Biochemist: The target is a DUF3168 domain-containing protein from Gemella: MNNILTTVYEALTDLGIPVAYFNFDKTEEIQAPFIIFRNTKKIVSADSDIYCYKHEFNIELYYHGGDDELAENFRETLYGIKKVVNYEQTPLEGVVLLRATFDLLEEKGETNEQ

The starting nanobody, numbered sequentially along its chain, is: QVQLVESGGGLVQAGGSLRLSCAASGSFKFISAMGWYRQAPGKQREVVATSFHDGDTEYADSVKGRFTISRDNDKNTVDLQMNNLKPEDTADYYCRANALNRDGILRSYWGQGTQVTVSS

Co-folded model of the target and the binder:
Amino acid sequence: MNNILTTVYEALTDLGIPVAYFNFDKTEEIQAPFIIFRNTKKIVSADSDIYCYKHEFNIELYYHGGDDELAENFRETLYGIKKVVNYEQTPLEGVVLLRATFDLLEEKGETNEQ
Amino acid sequence: QVQLVESGGGLVQAGGSLRLSCAASGSFKFISAMGWYRQAPGKQREVVATSFHDGDTEYADSVKGRFTISRDNDKNTVDLQMNNLKPEDTADYYCRANALNRDGILRSYWGQGTQVTVSS
Repeated sequence: MNNILTTVYEALTDLGIPVAYFNFDKTEEIQAPFIIFRNTKKIVSADSDIYCYKHEFNIELYYHGGDDELAENFRETLYGIKKVVNYEQTPLEGVVLLRATFDLLEEKGETNEQ
Repeated sequence: QVQLVESGGGLVQAGGSLRLSCAASGSFKFISAMGWYRQAPGKQREVVATSFHDGDTEYADSVKGRFTISRDNDKNTVDLQMNNLKPEDTADYYCRANALNRDGILRSYWGQGTQVTVSS
């Protein structure tokens, strides 16, 4: 069984920095660089039938300014998942937030993995 | 340091409304999420609603349709509009924020809480 969320998580962990699905309840501190991600799952329907599921991902890399290699590796990692990814950078006084957004489609039924 | 100050709690009859407000101040670069927790006597603290910096929101099932969270990123405030209040909503309500400090550390901060009492 393929889990889109697990696939994205595992790819991000290959970057070698902390990766967390957003957990507002955690009290632990996280030092940059780190990745926090979350998703929403939406139903795509036609004529009252469920056609597929759309997973909208919001993936946030917080990294120290000047670490261009990490930022490039992050982009290459996501390119391996989805060819078209929207990126937005926000400078935060020595830390940079690089936000990636994209969607992935999941066909109805657990056996449609490719 | 980040300080969170809540306001707007009080006593209200069932079916009534209250608006809670939380203001964040202090030394931080960015607040990634703000939200509300509550704790009733003898119960575990639970999340009520979360507002993310990008505009997304999440609600506990027990409050969906009755509570509305809103965030003002310019003022660093988060409000919780509570409508159709029930005795089960009686609790201490706590503001929580995840904020990136000047050292590049994302930390969680808690307010002191504000009491909401819903009488039948």

Every structure and binding effect we discuss is computed rather than measured.

What does G35R/D54S do to the nanobody?

Structural biologist: Predicted affinity decreases sharply, and no reliable complex emerges. Originally, G35 in CDR1 grazes target F24, while D54 in CDR2 forms a salt bridge with target R38 and a hydrogen bond with target N58. Arginine may be too large for the glycine's space, but the two swaps can't be judged separately. The starting sequence remains the working design.

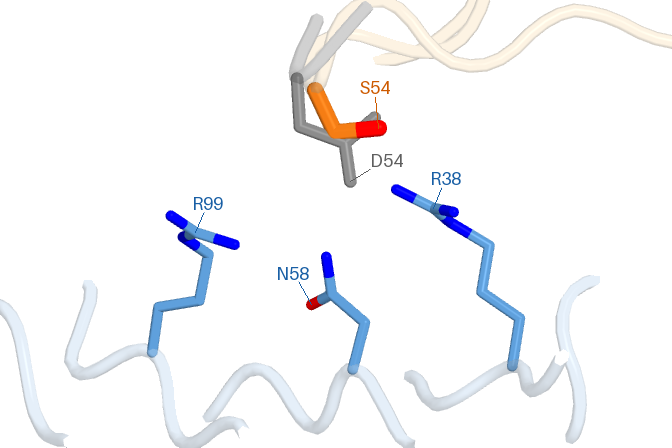
D54S overlaid on the earlier pose near target R38, N58 and R99, with the old side chain gray, the new orange and target residues blue. The close-ups each come from a single predicted structure, whose polar contacts are dashed; the discussion ignores those that don't recur across predictions.

Biochemist: What about D54Y on its own?

Structural biologist: It is predicted to bind better and becomes the working design. Tyrosine gives up the polar links to target R38 and N58 and rests against target L97 and R99. Covering that strand surface with a broad ring is apparently worth more than the lost salt bridge.

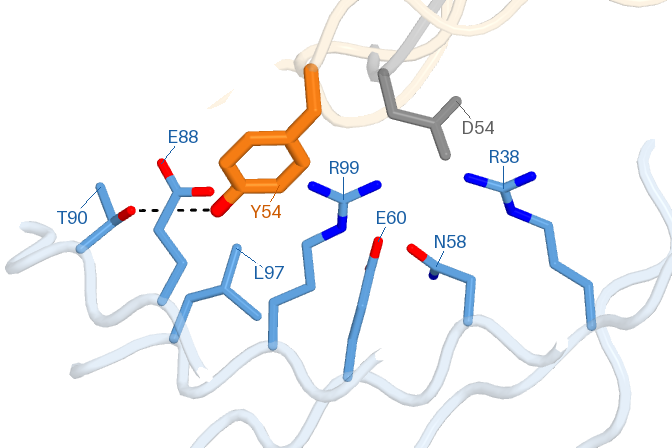
D54Y among target R38, N58, L97 and R99.

Biochemist: In CDR3, how does L106V fare?

Structural biologist: The calculation strongly disfavors it, so leucine stays. L106 makes a backbone hydrogen bond with target I30 and nestles against target I30, F34 and I36. The variant has no dependable pose, but valine, being shorter and branched near the backbone, may fail to reach this hydrophobic patch.

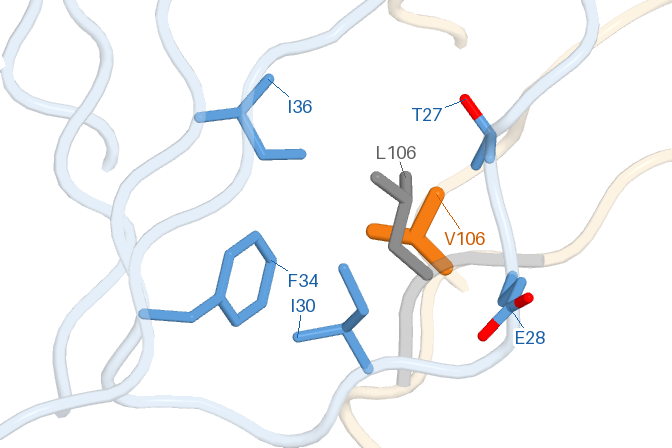
L106V beside target I30, F34 and I36.

Biochemist: And G104I, in the same loop?

Structural biologist: That swap is expected to hurt and is dropped. The backbone hydrogen bond to target A32 survives, and isoleucine adds contacts with target H64 and V95. However, binder L100 loses its own contact with V95, and binder K29 trades packing against target L92 and E93 for a salt bridge to E93. The added bulk may unsettle its neighbors.

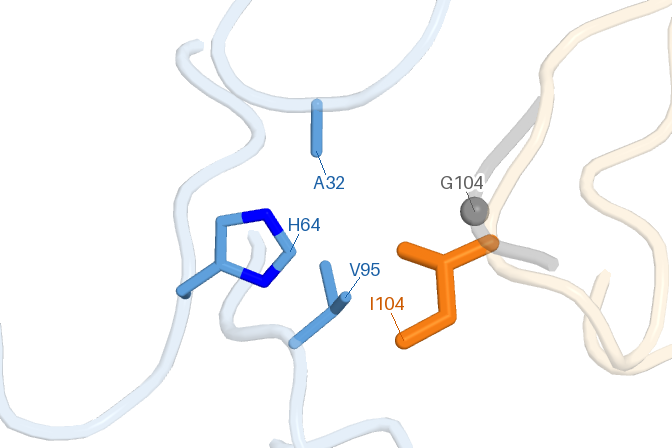
G104I with target A32, H64 and V95.

Biochemist: What happens next door with I105H?

Structural biologist: Predicted affinity is essentially unchanged, and the working design keeps isoleucine. Both side chains lie against target E29 and Q31. Histidine adds a hydrogen bond to E29, which may do little more than replace bonds to water.

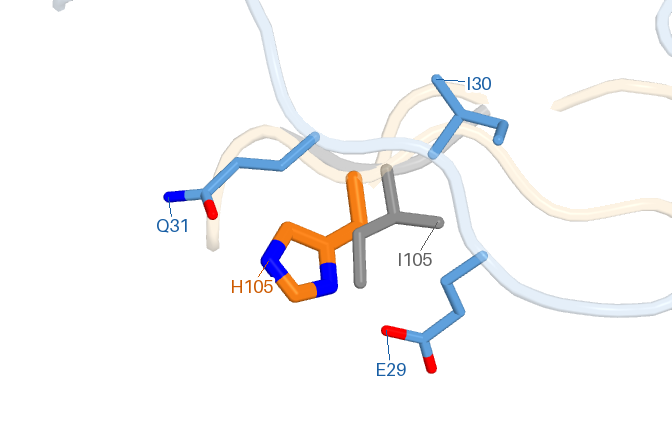
I105H alongside target E29, I30 and Q31.

Biochemist: How about L100W?

Structural biologist: This variant is predicted to bind far worse and is set aside. Binder L100 sits against target F34, Y62 and V95. Tryptophan is also hydrophobic but may be too bulky here, though there is no trustworthy pose to confirm a clash.

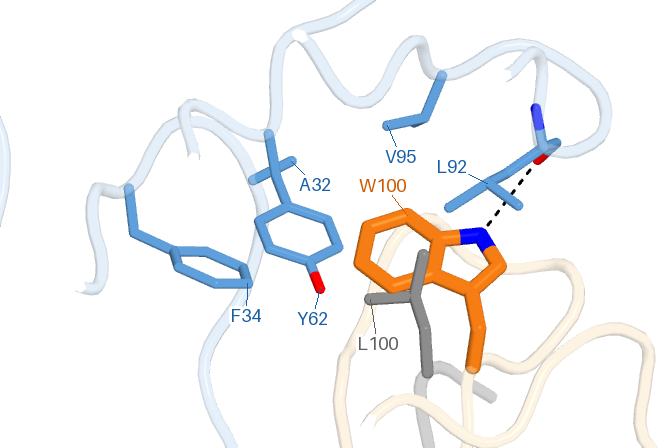
L100W near target F34, Y62, L92 and V95.

Biochemist: What does a charge do, as in L106D?

Structural biologist: Predicted affinity decreases steeply, so leucine is retained. Aspartate preserves the backbone bond to target I30 and still touches target F34, but loses the packing against I30 and I36. Taking a carboxylate out of water to put it on a greasy surface is probably costly too.

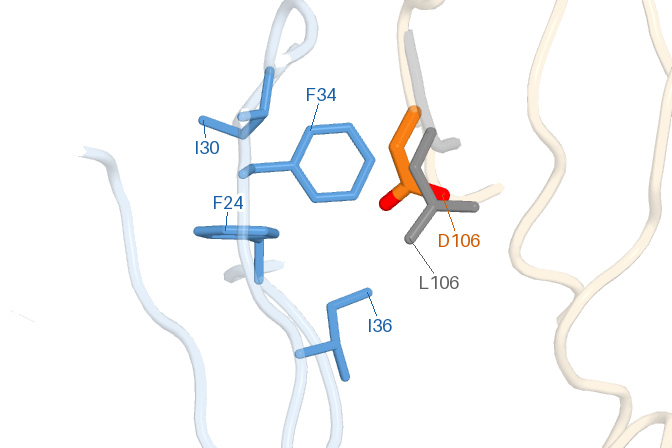
L106D with target F24, I30, F34 and I36.

Biochemist: And the charge reversal D56R in CDR2?

Structural biologist: It is heavily disfavored by the calculation and isn't kept. Binder D56 forms a salt bridge with target R38. Arginine would replace that attraction with repulsion, a plausible reason why the variant finds no convincing pose.

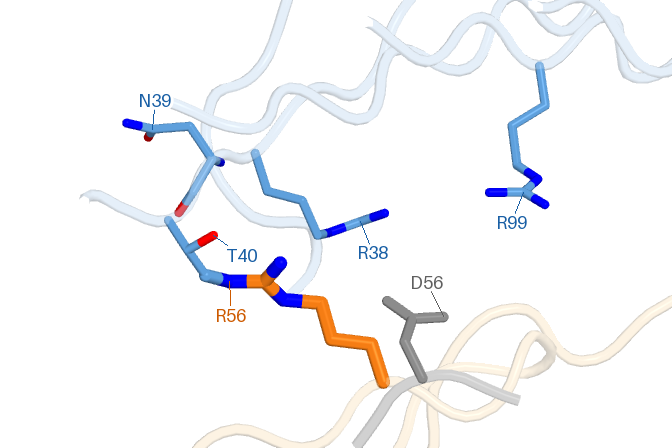
D56R near target R38, N39, T40 and R99.

Biochemist: What comes of S32Y in CDR1?

Structural biologist: Predicted affinity increases greatly, and the swap joins D54Y in the working design. Serine only brushes target Y62. Tyrosine lies against target N23 and I36 and hydrogen-bonds to target R38 and the F22 backbone, so it seems to fill underused space. Binder H53 and N98 also gain hydrogen bonds, to target E60 and N23 respectively.

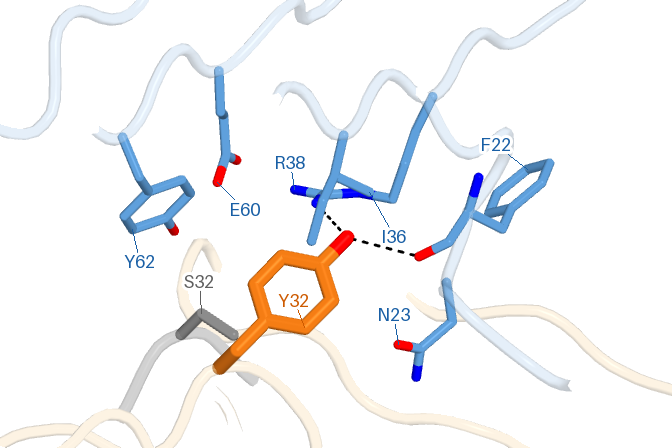
S32Y amid target F22, N23, I36, R38 and Y62.

Biochemist: Suppose that position then changes again, to give Y32G?

Structural biologist: The variant is predicted to bind worse, so tyrosine stays. Glycine makes no lasting contact with the target, the pose shifts, and binder H53 loses its bond to target E60. This supports a role for a substantial side chain at binder position 32.

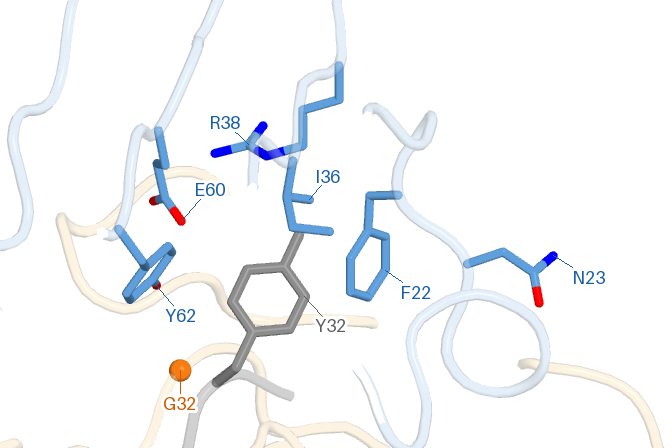
Y32G with target F22, N23, I36, R38 and E60.

Biochemist: What about the pair F52I/L106A?

Structural biologist: Together they are expected to hurt badly, and neither is kept. Isoleucine at binder position 52 still meets target F22 and R38. Alanine holds the backbone bond to target I30 and touches target F34, but no longer packs against I30. Binder Y32 also loses its hydrogen bonds to F22 and R38. An underfilled patch would fit the earlier swaps at 106, although F52I may contribute.

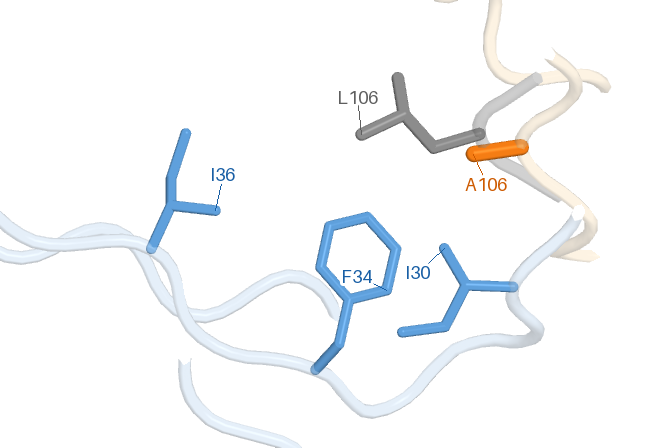
L106A beside target I30, F34 and I36.

Biochemist: How does Y32I/R96K compare?

Structural biologist: The calculation has no real preference, so the working design stands. Isoleucine lacks the tyrosine's hydrogen bonds but contacts target F22, I36 and Y62. Lysine at binder position 96 keeps the bond to the target F24 backbone and leans on that residue, while losing the salt bridge to target D25. Hydrophobic bulk may be enough at 32, though the swaps could be offsetting each other.

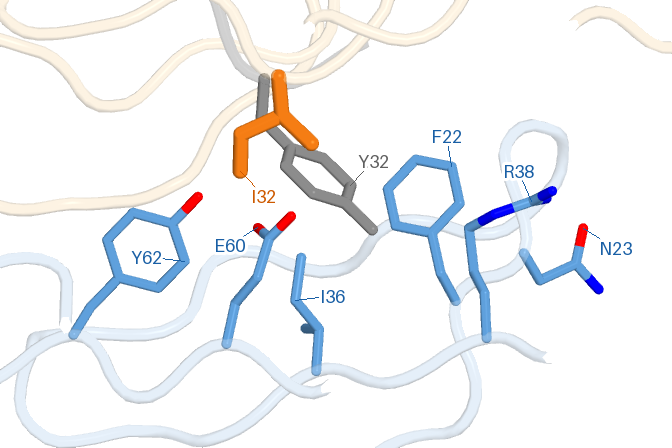
Y32I among target F22, I36, R38 and Y62.

Biochemist: And leucine's isomer, in L106I?

Structural biologist: Predicted affinity decreases, and the swap is discarded. The backbone bond to target I30 and the contact with target F34 persist, but packing against I30 goes, as do binder Y32's bonds to target F22 and R38. Since the two side chains are the same size, where they branch seems to matter.

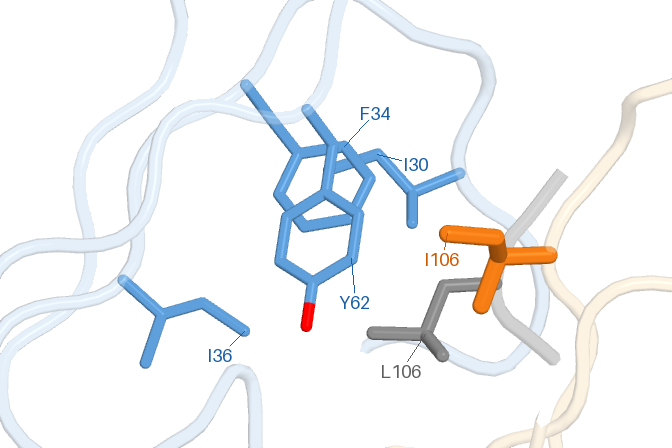
L106I near target I30, F34, I36 and Y62.

Biochemist: What is the result for A33T/Y54F?

Structural biologist: The pair is disfavored by the calculation and left behind. Binder residue 33 only skims target N23 either way. At 54, tyrosine contacts target E60 and R99, whereas phenylalanine contacts L97 and R99, and binder H53 loses its bond to E60. The hydroxyl may help position CDR2, but threonine could also be responsible.

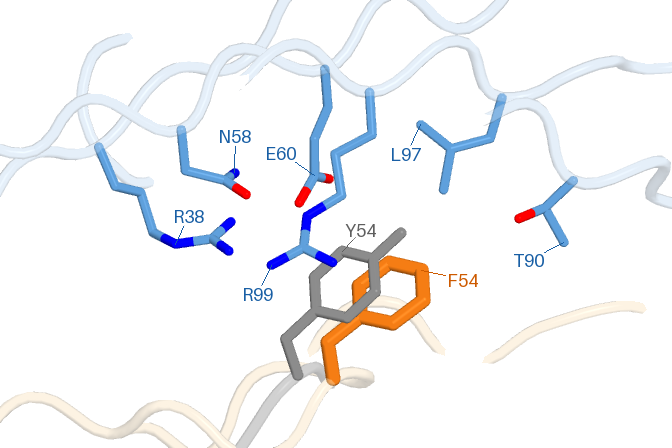
Y54F with target E60, L97 and R99.

Biochemist: How does E58L/G104D turn out?

Structural biologist: It is expected to help, and both swaps enter the working design. Binder residue 58 keeps touching target F22, whose ring may suit leucine better than glutamate. Binder D104 retains the backbone bond to target A32, adds one from its backbone to target Q31, and contacts target H64 and V95. Isoleucine also reaches H64 and V95 yet is disfavored, so those contacts alone aren't the explanation. Neither swap can be credited individually.

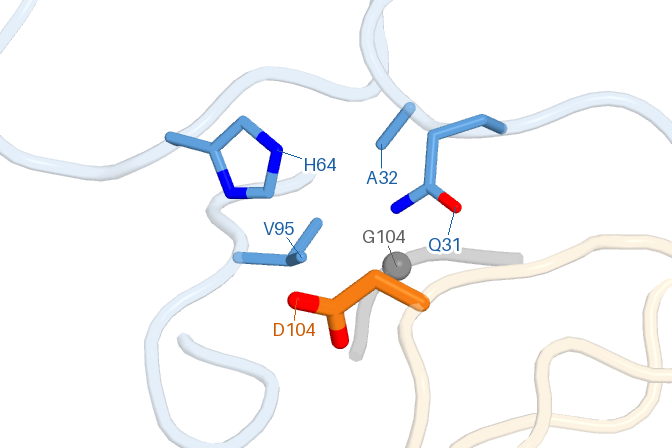
G104D beside target Q31, A32, H64 and V95.

Biochemist: What does removing a charge with R107Q do?

Structural biologist: The variant is predicted to bind about equally well, and arginine stays. Glutamine still lies against target E29 but loses the salt bridge, suggesting that this charge pair adds little.

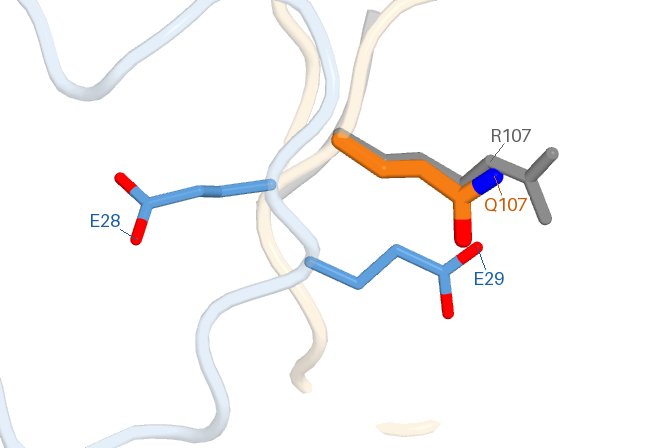
R107Q next to target E28 and E29.

Biochemist: What about L106Q?

Structural biologist: It is predicted to bind worse and isn't adopted. Like leucine in the working design, glutamine touches target F24 and F34 and makes the backbone bond to target I30. Its polar amide is presumably a poorer partner for those rings, and binder Y32 loses its hydrogen bonds to target F22 and R38.

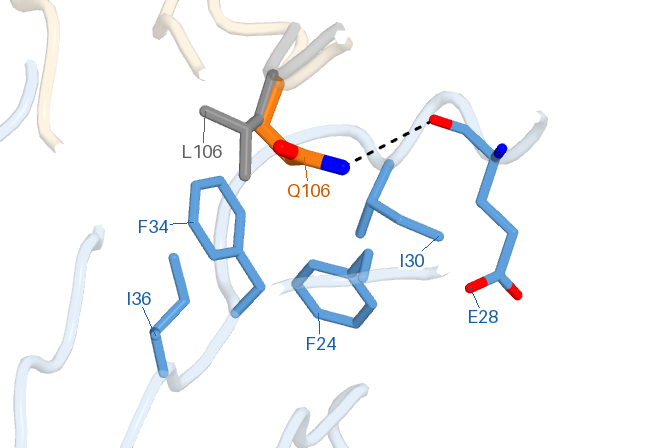
L106Q among target F24, I30, F34 and I36.

Biochemist: And R102Y/R107K?

Structural biologist: Predicted affinity holds roughly steady, so neither is taken up. Tyrosine at binder position 102 gives up the salt bridge to target E93 and hardly reaches it, while lysine preserves the one to target E29. Elsewhere, binder R96 gains a salt bridge to target D25 and binder L100 loses contact with target F34, so gains and losses may cancel.

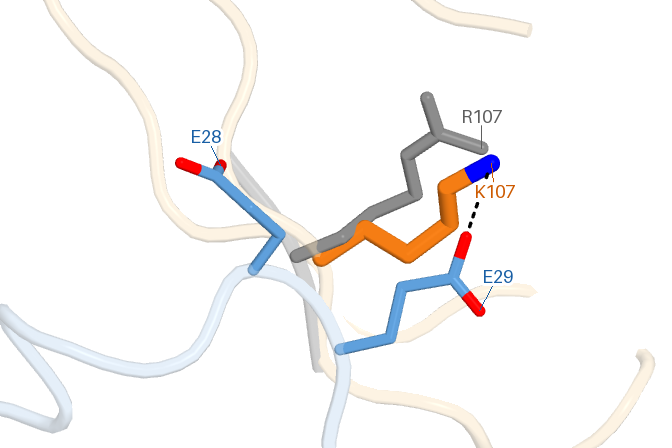
R107K alongside target E28 and E29.

Biochemist: Which design is best overall?

Structural biologist: The one carrying S32Y/D54Y/E58L/G104D, which is predicted to bind far better than the start: QVQLVESGGGLVQAGGSLRLSCAASGSFKFIYAMGWYRQAPGKQREVVATSFHYGDTLYADSVKGRFTISRDNDKNTVDLQMNNLKPEDTADYYCRANALNRDDILRSYWGQGTQVTVSS

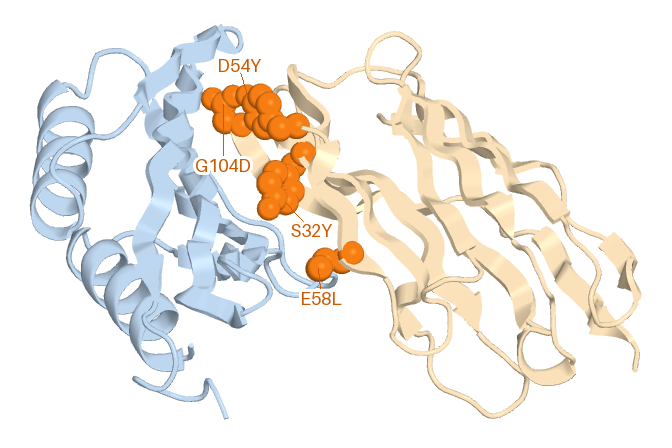
The final complex, with the target pale blue, the binder pale orange and the side chains changed from the start as orange spheres.

Biochemist: So what does this target want from a binder?

Structural biologist: The predictions favor well-fitted hydrophobic side chains across its strands and adjoining loops. In CDR1, that means bulk at 32 against target F22 and I36: tyrosine, or perhaps isoleucine. In CDR2, they favor tyrosine at 54 over target L97 and R99, and aspartate at 56 facing target R38. In CDR3, they favor leucine at 100 and 106 around target F34, with the loop's backbone bonded to target I30 through A32. Binder L58 and D104 are favored as a pair, while binder positions 102, 105 and 107 appear more tolerant.

The calculations argue against arginine at binder position 56, tryptophan at 100, isoleucine at 104, a tiny residue at 32, and G35R combined with D54S. Most consistently, they favor keeping leucine at 106 over the shorter, differently branched, polar and charged replacements tried.